Computed effects of nanobody edits at a bacteriocin interface

The target was a lactococcin 972 family bacteriocin from Lactobacillales.

Target sequence: MKSAKKLMTAFAVTAGLLGTGVGSAVMAASVGGGTWNYGVGLTGTFGYSDYLHNSKTHSASVGRTKSDCNKVTKTKGVWAQSKYTKIPPTGLNYWWSVS

Starting nanobody, numbered sequentially along the chain: EVQLVESGGGLVQTGGSLRLSCTASGSISNFNFMGWYRQVPGTQYELVAGIFRSGSLLYEDSVKGRFTISRDNAKNTLYLQMNSLKPEDTGMYYCAGKLLGRRQFSWGQGTQVTVSS

The two are predicted to dock like this:
């Protein structure tokens, strides 16, 4: 599990939709052989964690703890996109994993 | 690092008005979104009103027609004009915003609004 407190690695990824977290102007991180985009959604009402690995099954998670989170698992080449509604969206943790 | 400080809360009678202010320590033109949030005692927080960088507005259904969000970029200040106040509007009101290129929100410490019946 990789904490969201790690410094962002500079890859620019842009995809534009409000409310999903994908398409914010925040740079994606290159981690675990994949691409990770995470943070607080644009309206401050949720956290998001989006992770893509092109060759392995992978997951993205966001929540308060590992037992209180939303985890999304996808096959290679498909974005795993997770969202956790919380106001304020503080105290959220963000994860990625590769199988 | 931009700090946000709310002011203008207080005690008001049902039907009254208040104007909340949120002054930023830096330029508010750099926020992708700024909003007012409230916590009604014993309940969850909710987004009350928001303004996108584009100027587009967003209101929670229960405040539409009564509350107006606005901003003054020259004063680095966000406003919430609250008219026709009801006891259900009682709560702690917070200003928050998301700077362009940041992952997290800047969040104020809140101002109390109390509406007496």
């Amino acid at each position: 599990m990789k904490s969201a407190k790690k410094l962002m690695t500079a890859f620019a990824v842009t995809a534009g939709l409000l409310g999903t977290g994908v398409g914010s102007a925040v740079m994606a991180a290159s981690v675990g052989g994949g691409t990770w985009n995470y943070g607080v959604g644009l309206t401050g009402t949720f956290g998001y964690s989006d992770y893509l690995h092109n060759s392995k099954t992978h997951s993205a998670s966001v929540g308060r703890t590992k037992s209180d989170c939303n985890k999304v698992t996808k096959t290679k080449g498909v974005w795993a996109q997770s969202k956790y509604t919380k106001i304020p969206p503080t105290g959220l943790n963000y994860w990625w994993s590769v199988s | 690092e931009v700090q946000l400080v709310e002011s203008g809360g207080g005690l008001v009678q049902t039907g009254g008005s208040l104007r909340l202010s949120c002054t930023a320590s830096g330029s508010i033109s750099n926020f992708n979104f700024m909003g007012w949030y409230r916590q009604v005692p014993g309940t969850q927080y909710e987004l009350v009103a928001g303004i996108f960088r584009s100027g587009s507005l967003l209101y929670e259904d229960s405040v539409k027609g009564r509350f107006t969000i606005s901003r003054d970029n020259a004063k680095n200040t966000l406003y919430l004009q609250m008219n026709s106040l009801k006891p259900e509007d009682t709560g702690m009101y917070y200003c928050a915003g998301k700077l362009l290129g940041r992952r997290q929100f800047s969040w104020g410490q809140g101002t109390q609004v109390t509406v007496s019946s």

All structures and outcomes described here were computed, and none was measured.

The first variant combined F33Y in CDR1, F52Y in CDR2 and F105I in CDR3. Its predicted binding was greatly impaired relative to the starting design, which remained the baseline. Before the edits, the nanobody's Phe33 and Phe52 both lay against target Leu42 and Thr43, while its Phe105 covered Val40, Leu42, Thr43 and Gly44. Adding hydroxyls to two rings and replacing the third therefore altered much of the nonpolar surface facing one target loop. The variant could not be placed reliably, and no single edit could be blamed.

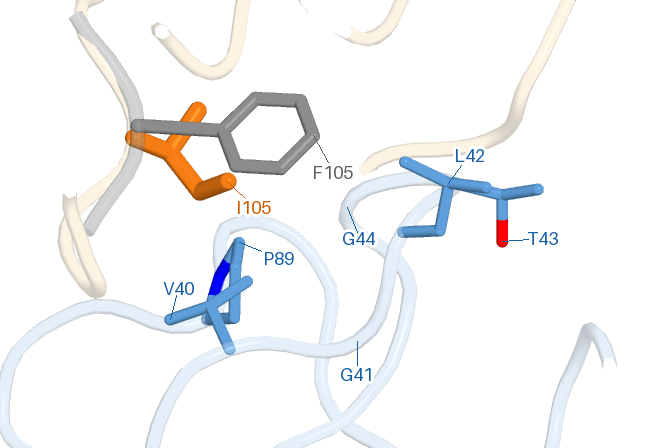
F105I laid onto the earlier pose near target Val40, Leu42, Thr43 and Pro89, with the old side chain in gray, the new one in orange and target residues in blue. Here and below, any dashes link polar atoms that lie close in one sampled model; the text counts only contacts that most of the models share.

F33D, F52V and F105K were evaluated together, and the predicted effect on binding was strongly unfavorable. The same phenylalanines were now exchanged for two charged residues and a small branched one, and again no dependable pose emerged. Charges are costly to bury against a side chain such as target Leu42, and valine offers less surface than a ring. Either could have contributed. The baseline was retained.

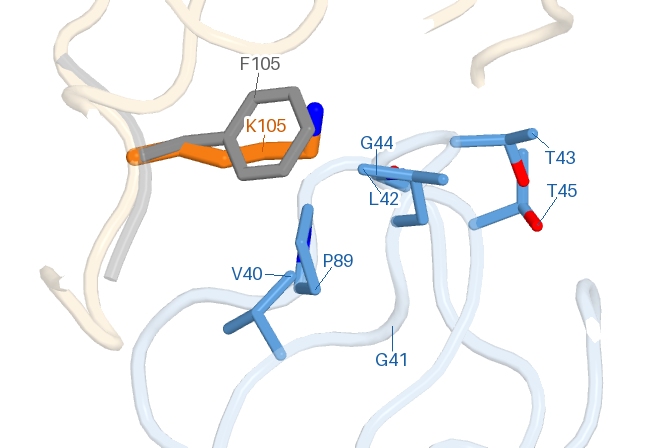
F105K laid onto the earlier pose, with target Val40, Leu42, Thr43 and Gly44.

F33Y joined with the CDR3 edits L100F and R103L amounted to a predicted setback, and the edits were discarded. The nanobody's Leu100 had only grazed target Ala25, but its Arg103 had rested against Val26 and Tyr38, hydrogen bonded to the backbone of Met27 and Tyr38, and paired backbone to backbone with Val40. Leucine has no side-chain hydrogen bond donors, which may have mattered. However, the variant's pose was uncertain and the effects of its edits could not be separated.

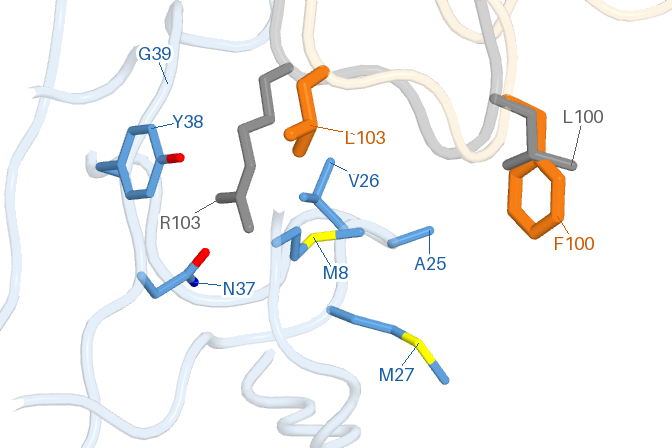
R103L and L100F laid onto the earlier pose, with target Ala25, Val26, Met27 and Tyr38.

According to the model, F105I alone likely enhanced binding. Ile105 kept the contact with target Val40, gave up those with Leu42, Thr43 and Gly44, and reached Pro89. The nanobody's Lys98 also came to rest against Val40. A compact, branched hydrophobic side chain may have fitted between the target's valine and proline better than a flat ring did. The result also suggested that this edit was not by itself responsible for the first variant's decline. F105I was carried into the baseline.

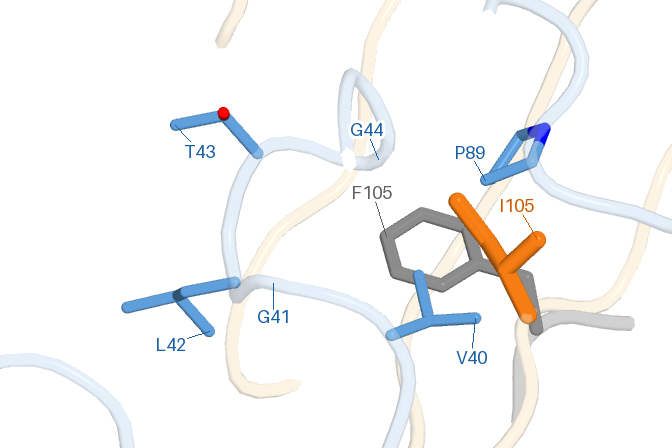
F105I with target Val40, Leu42, Thr43, Gly44 and Pro89.

For K98T in CDR3, predicted affinity was essentially flat. Lys98 had lain along target Val40 and Leu42, whereas the shorter, uncharged threonine touched Leu42 and hydrogen bonded to its backbone. The pose shifted, bringing the nanobody's framework Tyr37 against target Ile87. At the same time, its Arg103 lost the backbone pairing with Val40, and its Ile105 lost contact with that residue. These gains and losses appeared to cancel, and the baseline kept Lys98.

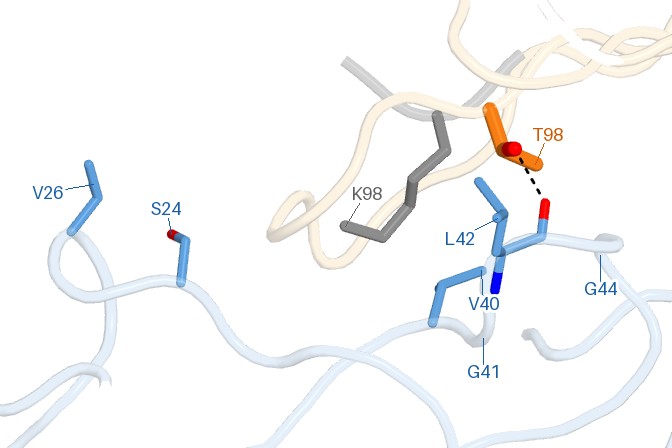
K98T with target Val40, Gly41, Leu42 and Gly44.

The G101E variant, also in CDR3, had improved predicted binding and became the baseline. Gly101 had formed a backbone hydrogen bond with target Ser24. Glu101 lacked this bond and only brushed Ala25 and Val26, so its own contacts did not explain the gain. The neighboring Leu100 of the nanobody, however, now packed against target Leu42. Replacing a flexible glycine may have favored a loop shape that brought these leucines together.

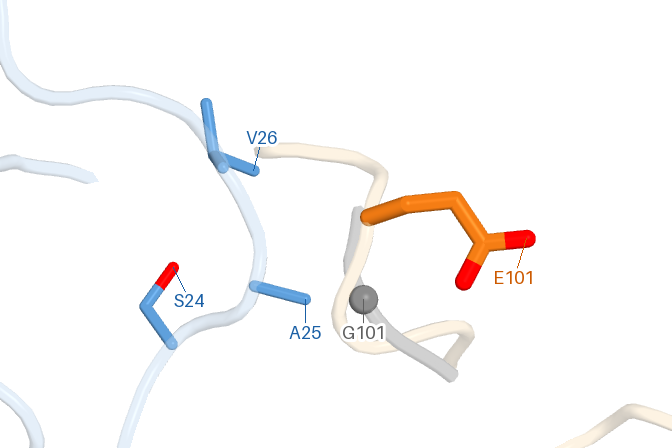
G101E with target Ser24, Ala25 and Val26.

F52Y was next evaluated on its own, and its predicted effect was neutral. Tyr52 stayed against target Leu42 but no longer met Thr43. Elsewhere, the nanobody's Leu100 lost its contact with Leu42 and its Ile105 lost that with Pro89, at little apparent cost. The position seemed to tolerate a hydroxyl on the ring without benefiting from it, and Phe52 was kept.

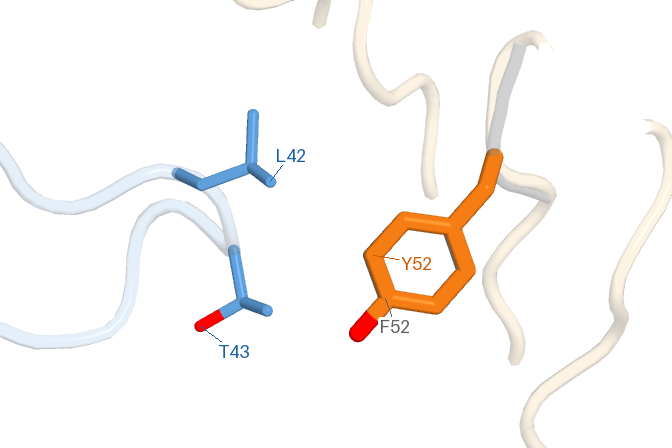
F52Y with target Leu42 and Thr43, the old nanobody laid onto the new pose.

The single edit F33Y was a setback in predicted binding and was not adopted. Tyr33 contacted target Leu42 and Thr43 just as the phenylalanine had, but the nanobody's Arg103 lost a hydrogen bond to target Tyr38. The added hydroxyl found no evident partner and may have disturbed the fit slightly, although the contacts did not show how this would reach CDR3. F33Y could thus have contributed to the decline of both earlier combinations that contained it.

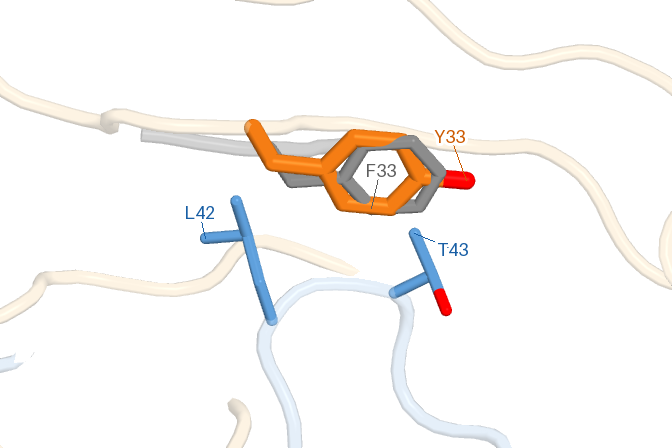
F33Y with target Leu42 and Thr43.

The model indicated that F33D likely diminished binding by a large margin. The phenylalanine ring that had covered target Leu42 and Thr43 gave way to a short, charged side chain, and no reliable pose was obtained. Aspartate would supply little nonpolar surface and would be difficult to desolvate there. Together with the tyrosine result, this suggested that the site preferred a wholly nonpolar ring. Phe33 stayed in the baseline.

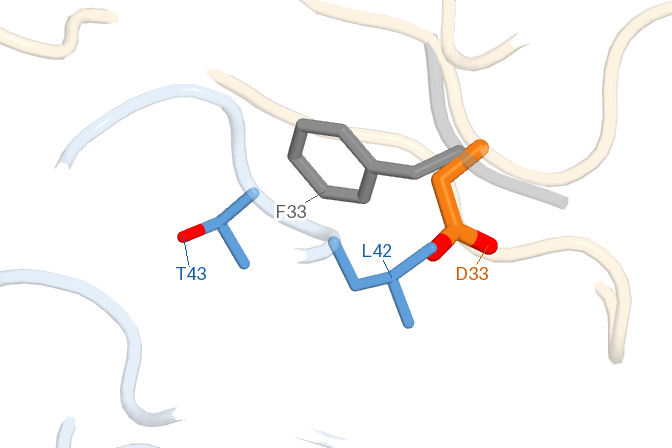
F33D laid onto the earlier pose, with target Leu42 and Thr43.

K98T was then repeated on the baseline containing Glu101, and predicted affinity went up. Thr98 again exchanged the lysine's packing on target Val40 and Leu42 for a hydrogen bond to the Leu42 backbone. As the pose shifted, the nanobody's Arg103 gained contact with target Gly39 but lost its Val26 contact, a hydrogen bond to Tyr38 and its backbone pairing with Val40. This exchange did not obviously account for the gain. Since G101E was the only difference from the earlier test, the value of a short residue at position 98 apparently depended on the rest of the loop. Thr98 entered the baseline.

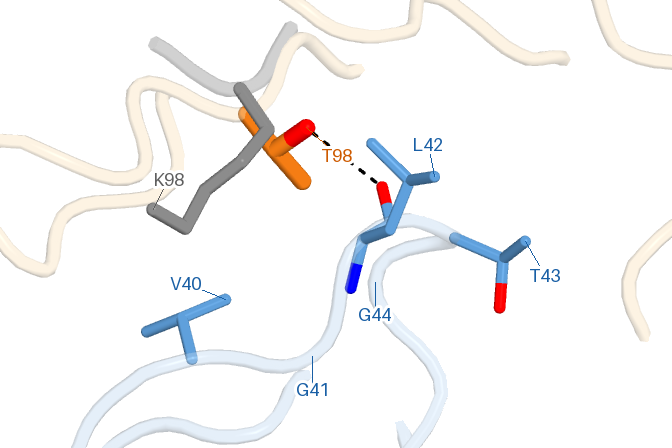
K98T with target Val40, Gly41 and Leu42, the old nanobody laid onto the new pose.

With I105A, predicted binding was severely impaired. Alanine still touched target Pro89, as the isoleucine had, and the nanobody's Thr98 gained packing against Leu42, but its Tyr37 lost contact with target Ile87. Trimming the side chain to a methyl group probably left space unfilled beside the target's proline-containing loop. Keeping the same contact partner was evidently not enough, and Ile105 was retained.

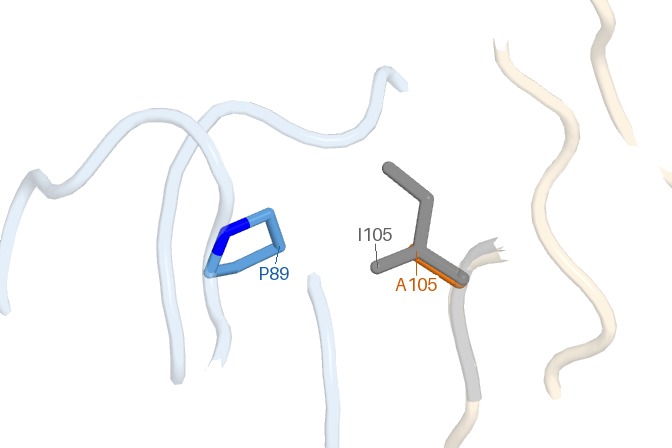
I105A with target Pro89, the old nanobody laid onto the new pose.

Evaluation of T98V gave a neutral prediction for binding. Valine resembles threonine in shape but has a methyl group in place of the hydroxyl. In a shifted pose, it gave up the hydrogen bond to the backbone of target Leu42 and packed against Val40 and Leu42 instead. Nonpolar contact appeared to compensate, implying that the hydrogen bond was dispensable. The baseline kept Thr98.

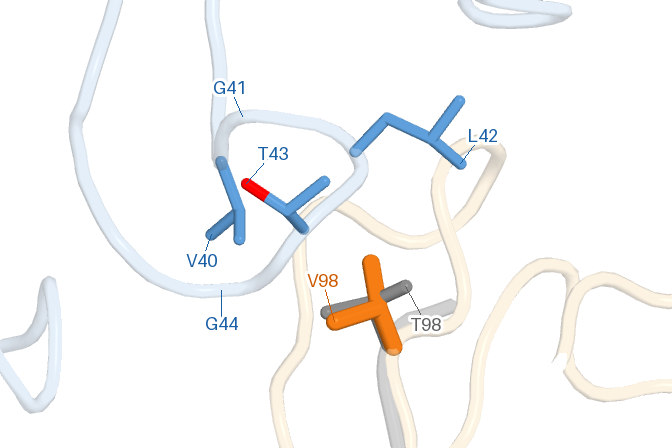
T98V with target Val40 and Leu42, the old nanobody laid onto the new pose.

T98V combined with L100I and R102K, all in CDR3, represented a predicted improvement, and all three edits were carried forward. Val98 packed against target Leu42 in place of the threonine's hydrogen bond. Ile100 preserved the leucine's contact with Leu42 and added Val26, while the nanobody's Arg103 gained contact with target Met8. Neither arginine nor lysine at position 102 engaged the target consistently. Broader hydrophobic packing was a plausible explanation, but although T98V alone had been neutral, the gain could not be assigned to either of the other edits individually.

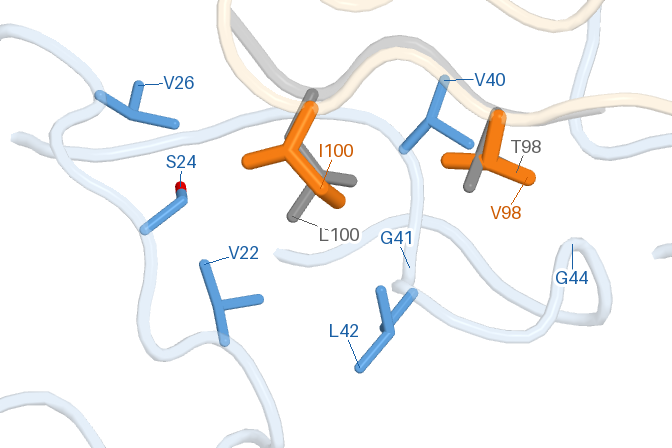
L100I and T98V with target Val26, Val40 and Leu42, the old nanobody laid onto the new pose.

By the model's estimate, L58F in CDR2 likely had little effect on binding. Leu58 had made only marginal contact with target Thr43, and the larger phenylalanine made no persistent contact at all. The nanobody's Arg103 also lost touch with target Met8, without a clear penalty. Position 58 appeared to lie at the rim of the interface, where extra bulk found nothing to cover. The edit was not kept.

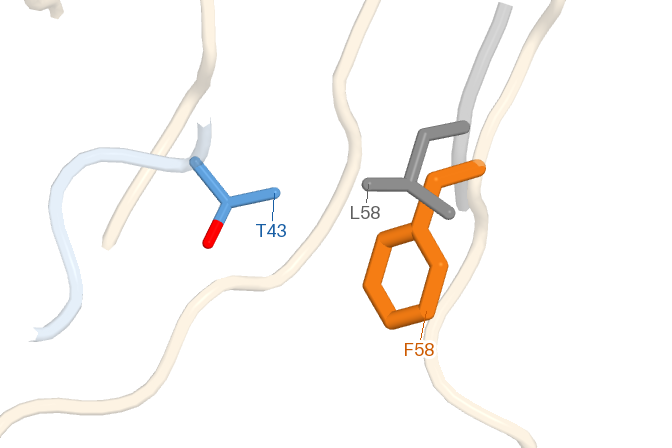
L58F with target Thr43.

V98K restored the original lysine, and predicted affinity fell sharply. Lys98 touched target Val40 as well as Leu42, and the nanobody's Ile100 gained packing and a backbone hydrogen bond with Ala25, but lost Leu42. Its Arg103 exchanged target Met8 for Val26, and its Tyr37 lost Ile87. Lysine had been tolerated in earlier designs, but in the edited loop its length or charge may have displaced Ile100 from Leu42. The new contacts did not compensate, and Val98 was retained.

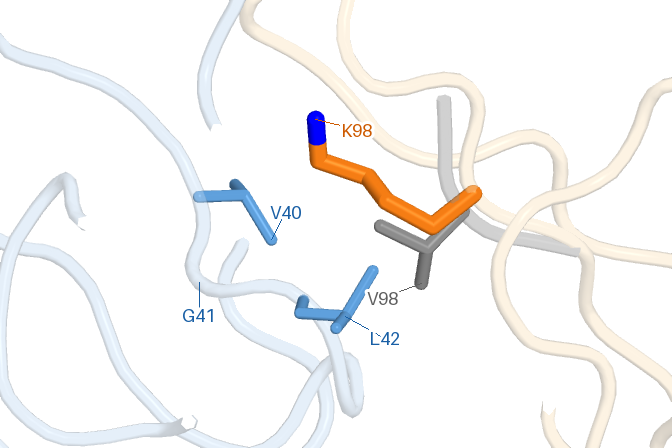
V98K with target Val40, Gly41 and Leu42, the old nanobody laid onto the new pose.

The R103W variant showed greatly impaired predicted binding and was set aside. Arg103 had packed against target Met8, Tyr38 and Gly39 while hydrogen bonding to the backbone of Met27 and Tyr38. In a shifted pose, tryptophan lay against Ala15, Leu17, Met27 and Tyr38 and formed neither bond. Its added nonpolar surface apparently could not replace a long, flexible side chain able to donate hydrogen bonds to backbone carbonyls. This agreed with the decline of the earlier combination containing R103L.

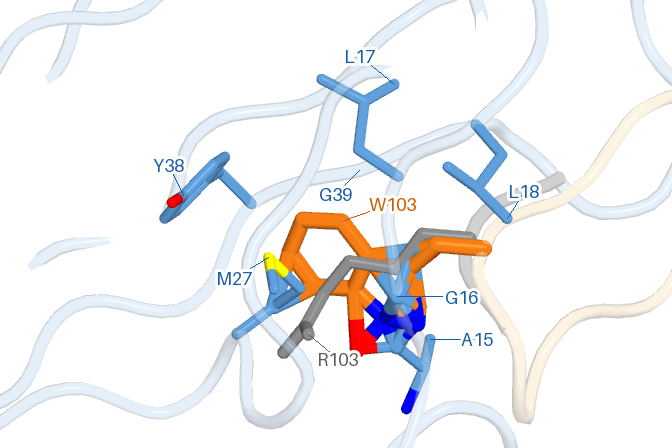
R103W with target Ala15, Leu17, Met27 and Tyr38, the old nanobody laid onto the new pose.

The best design overall was the variant produced by T98V, L100I and R102K. It differed from the start by K98V, L100I, G101E, R102K and F105I, all in CDR3. Its predicted binding was far better than that of the starting nanobody, and its interface was modelled with confidence.

Final sequence: EVQLVESGGGLVQTGGSLRLSCTASGSISNFNFMGWYRQVPGTQYELVAGIFRSGSLLYEDSVKGRFTISRDNAKNTLYLQMNSLKPEDTGMYYCAGVLIEKRQISWGQGTQVTVSS

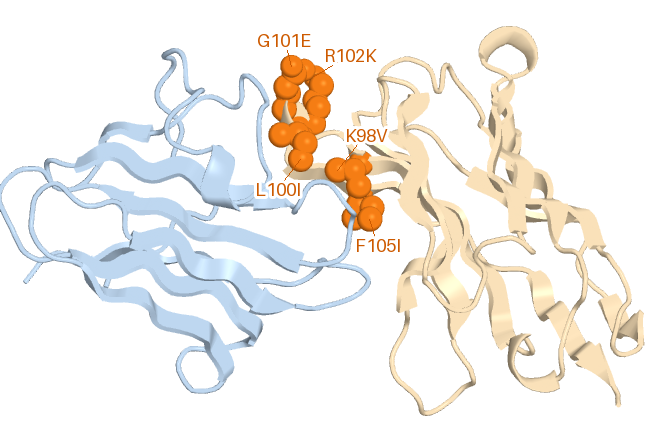
The whole final complex, with the target in pale blue, the nanobody in pale orange and side chains that differ from the start as orange spheres.

The predictions favored a nonpolar enclosure around target Leu42, formed by the nanobody's Phe33, Phe52, Val98 and Ile100, with the phenylalanines also covering Thr43 and Ile100 reaching Val26. Position 33 did best with phenylalanine, whereas position 52 also accepted tyrosine. Once Glu101 had replaced glycine, position 98 favored a short branched residue, either valine or threonine. Isoleucine at 105 suited target Pro89, and arginine at 103 provided a polar anchor to the backbone of target Met27 and Tyr38. Framework residues, which were never varied, completed the interface: Tyr37 hydrogen bonded to the target's Thr43 backbone, Leu47 met target Thr45, and Tyr37, Tyr45 and Trp107 together covered target Ile87 and Pro88. The predictions gave no reason to enlarge position 58, and they argued against tyrosine or aspartate at 33, alanine at 105, lysine at 98 in the edited loop, and a hydrophobic replacement for Arg103.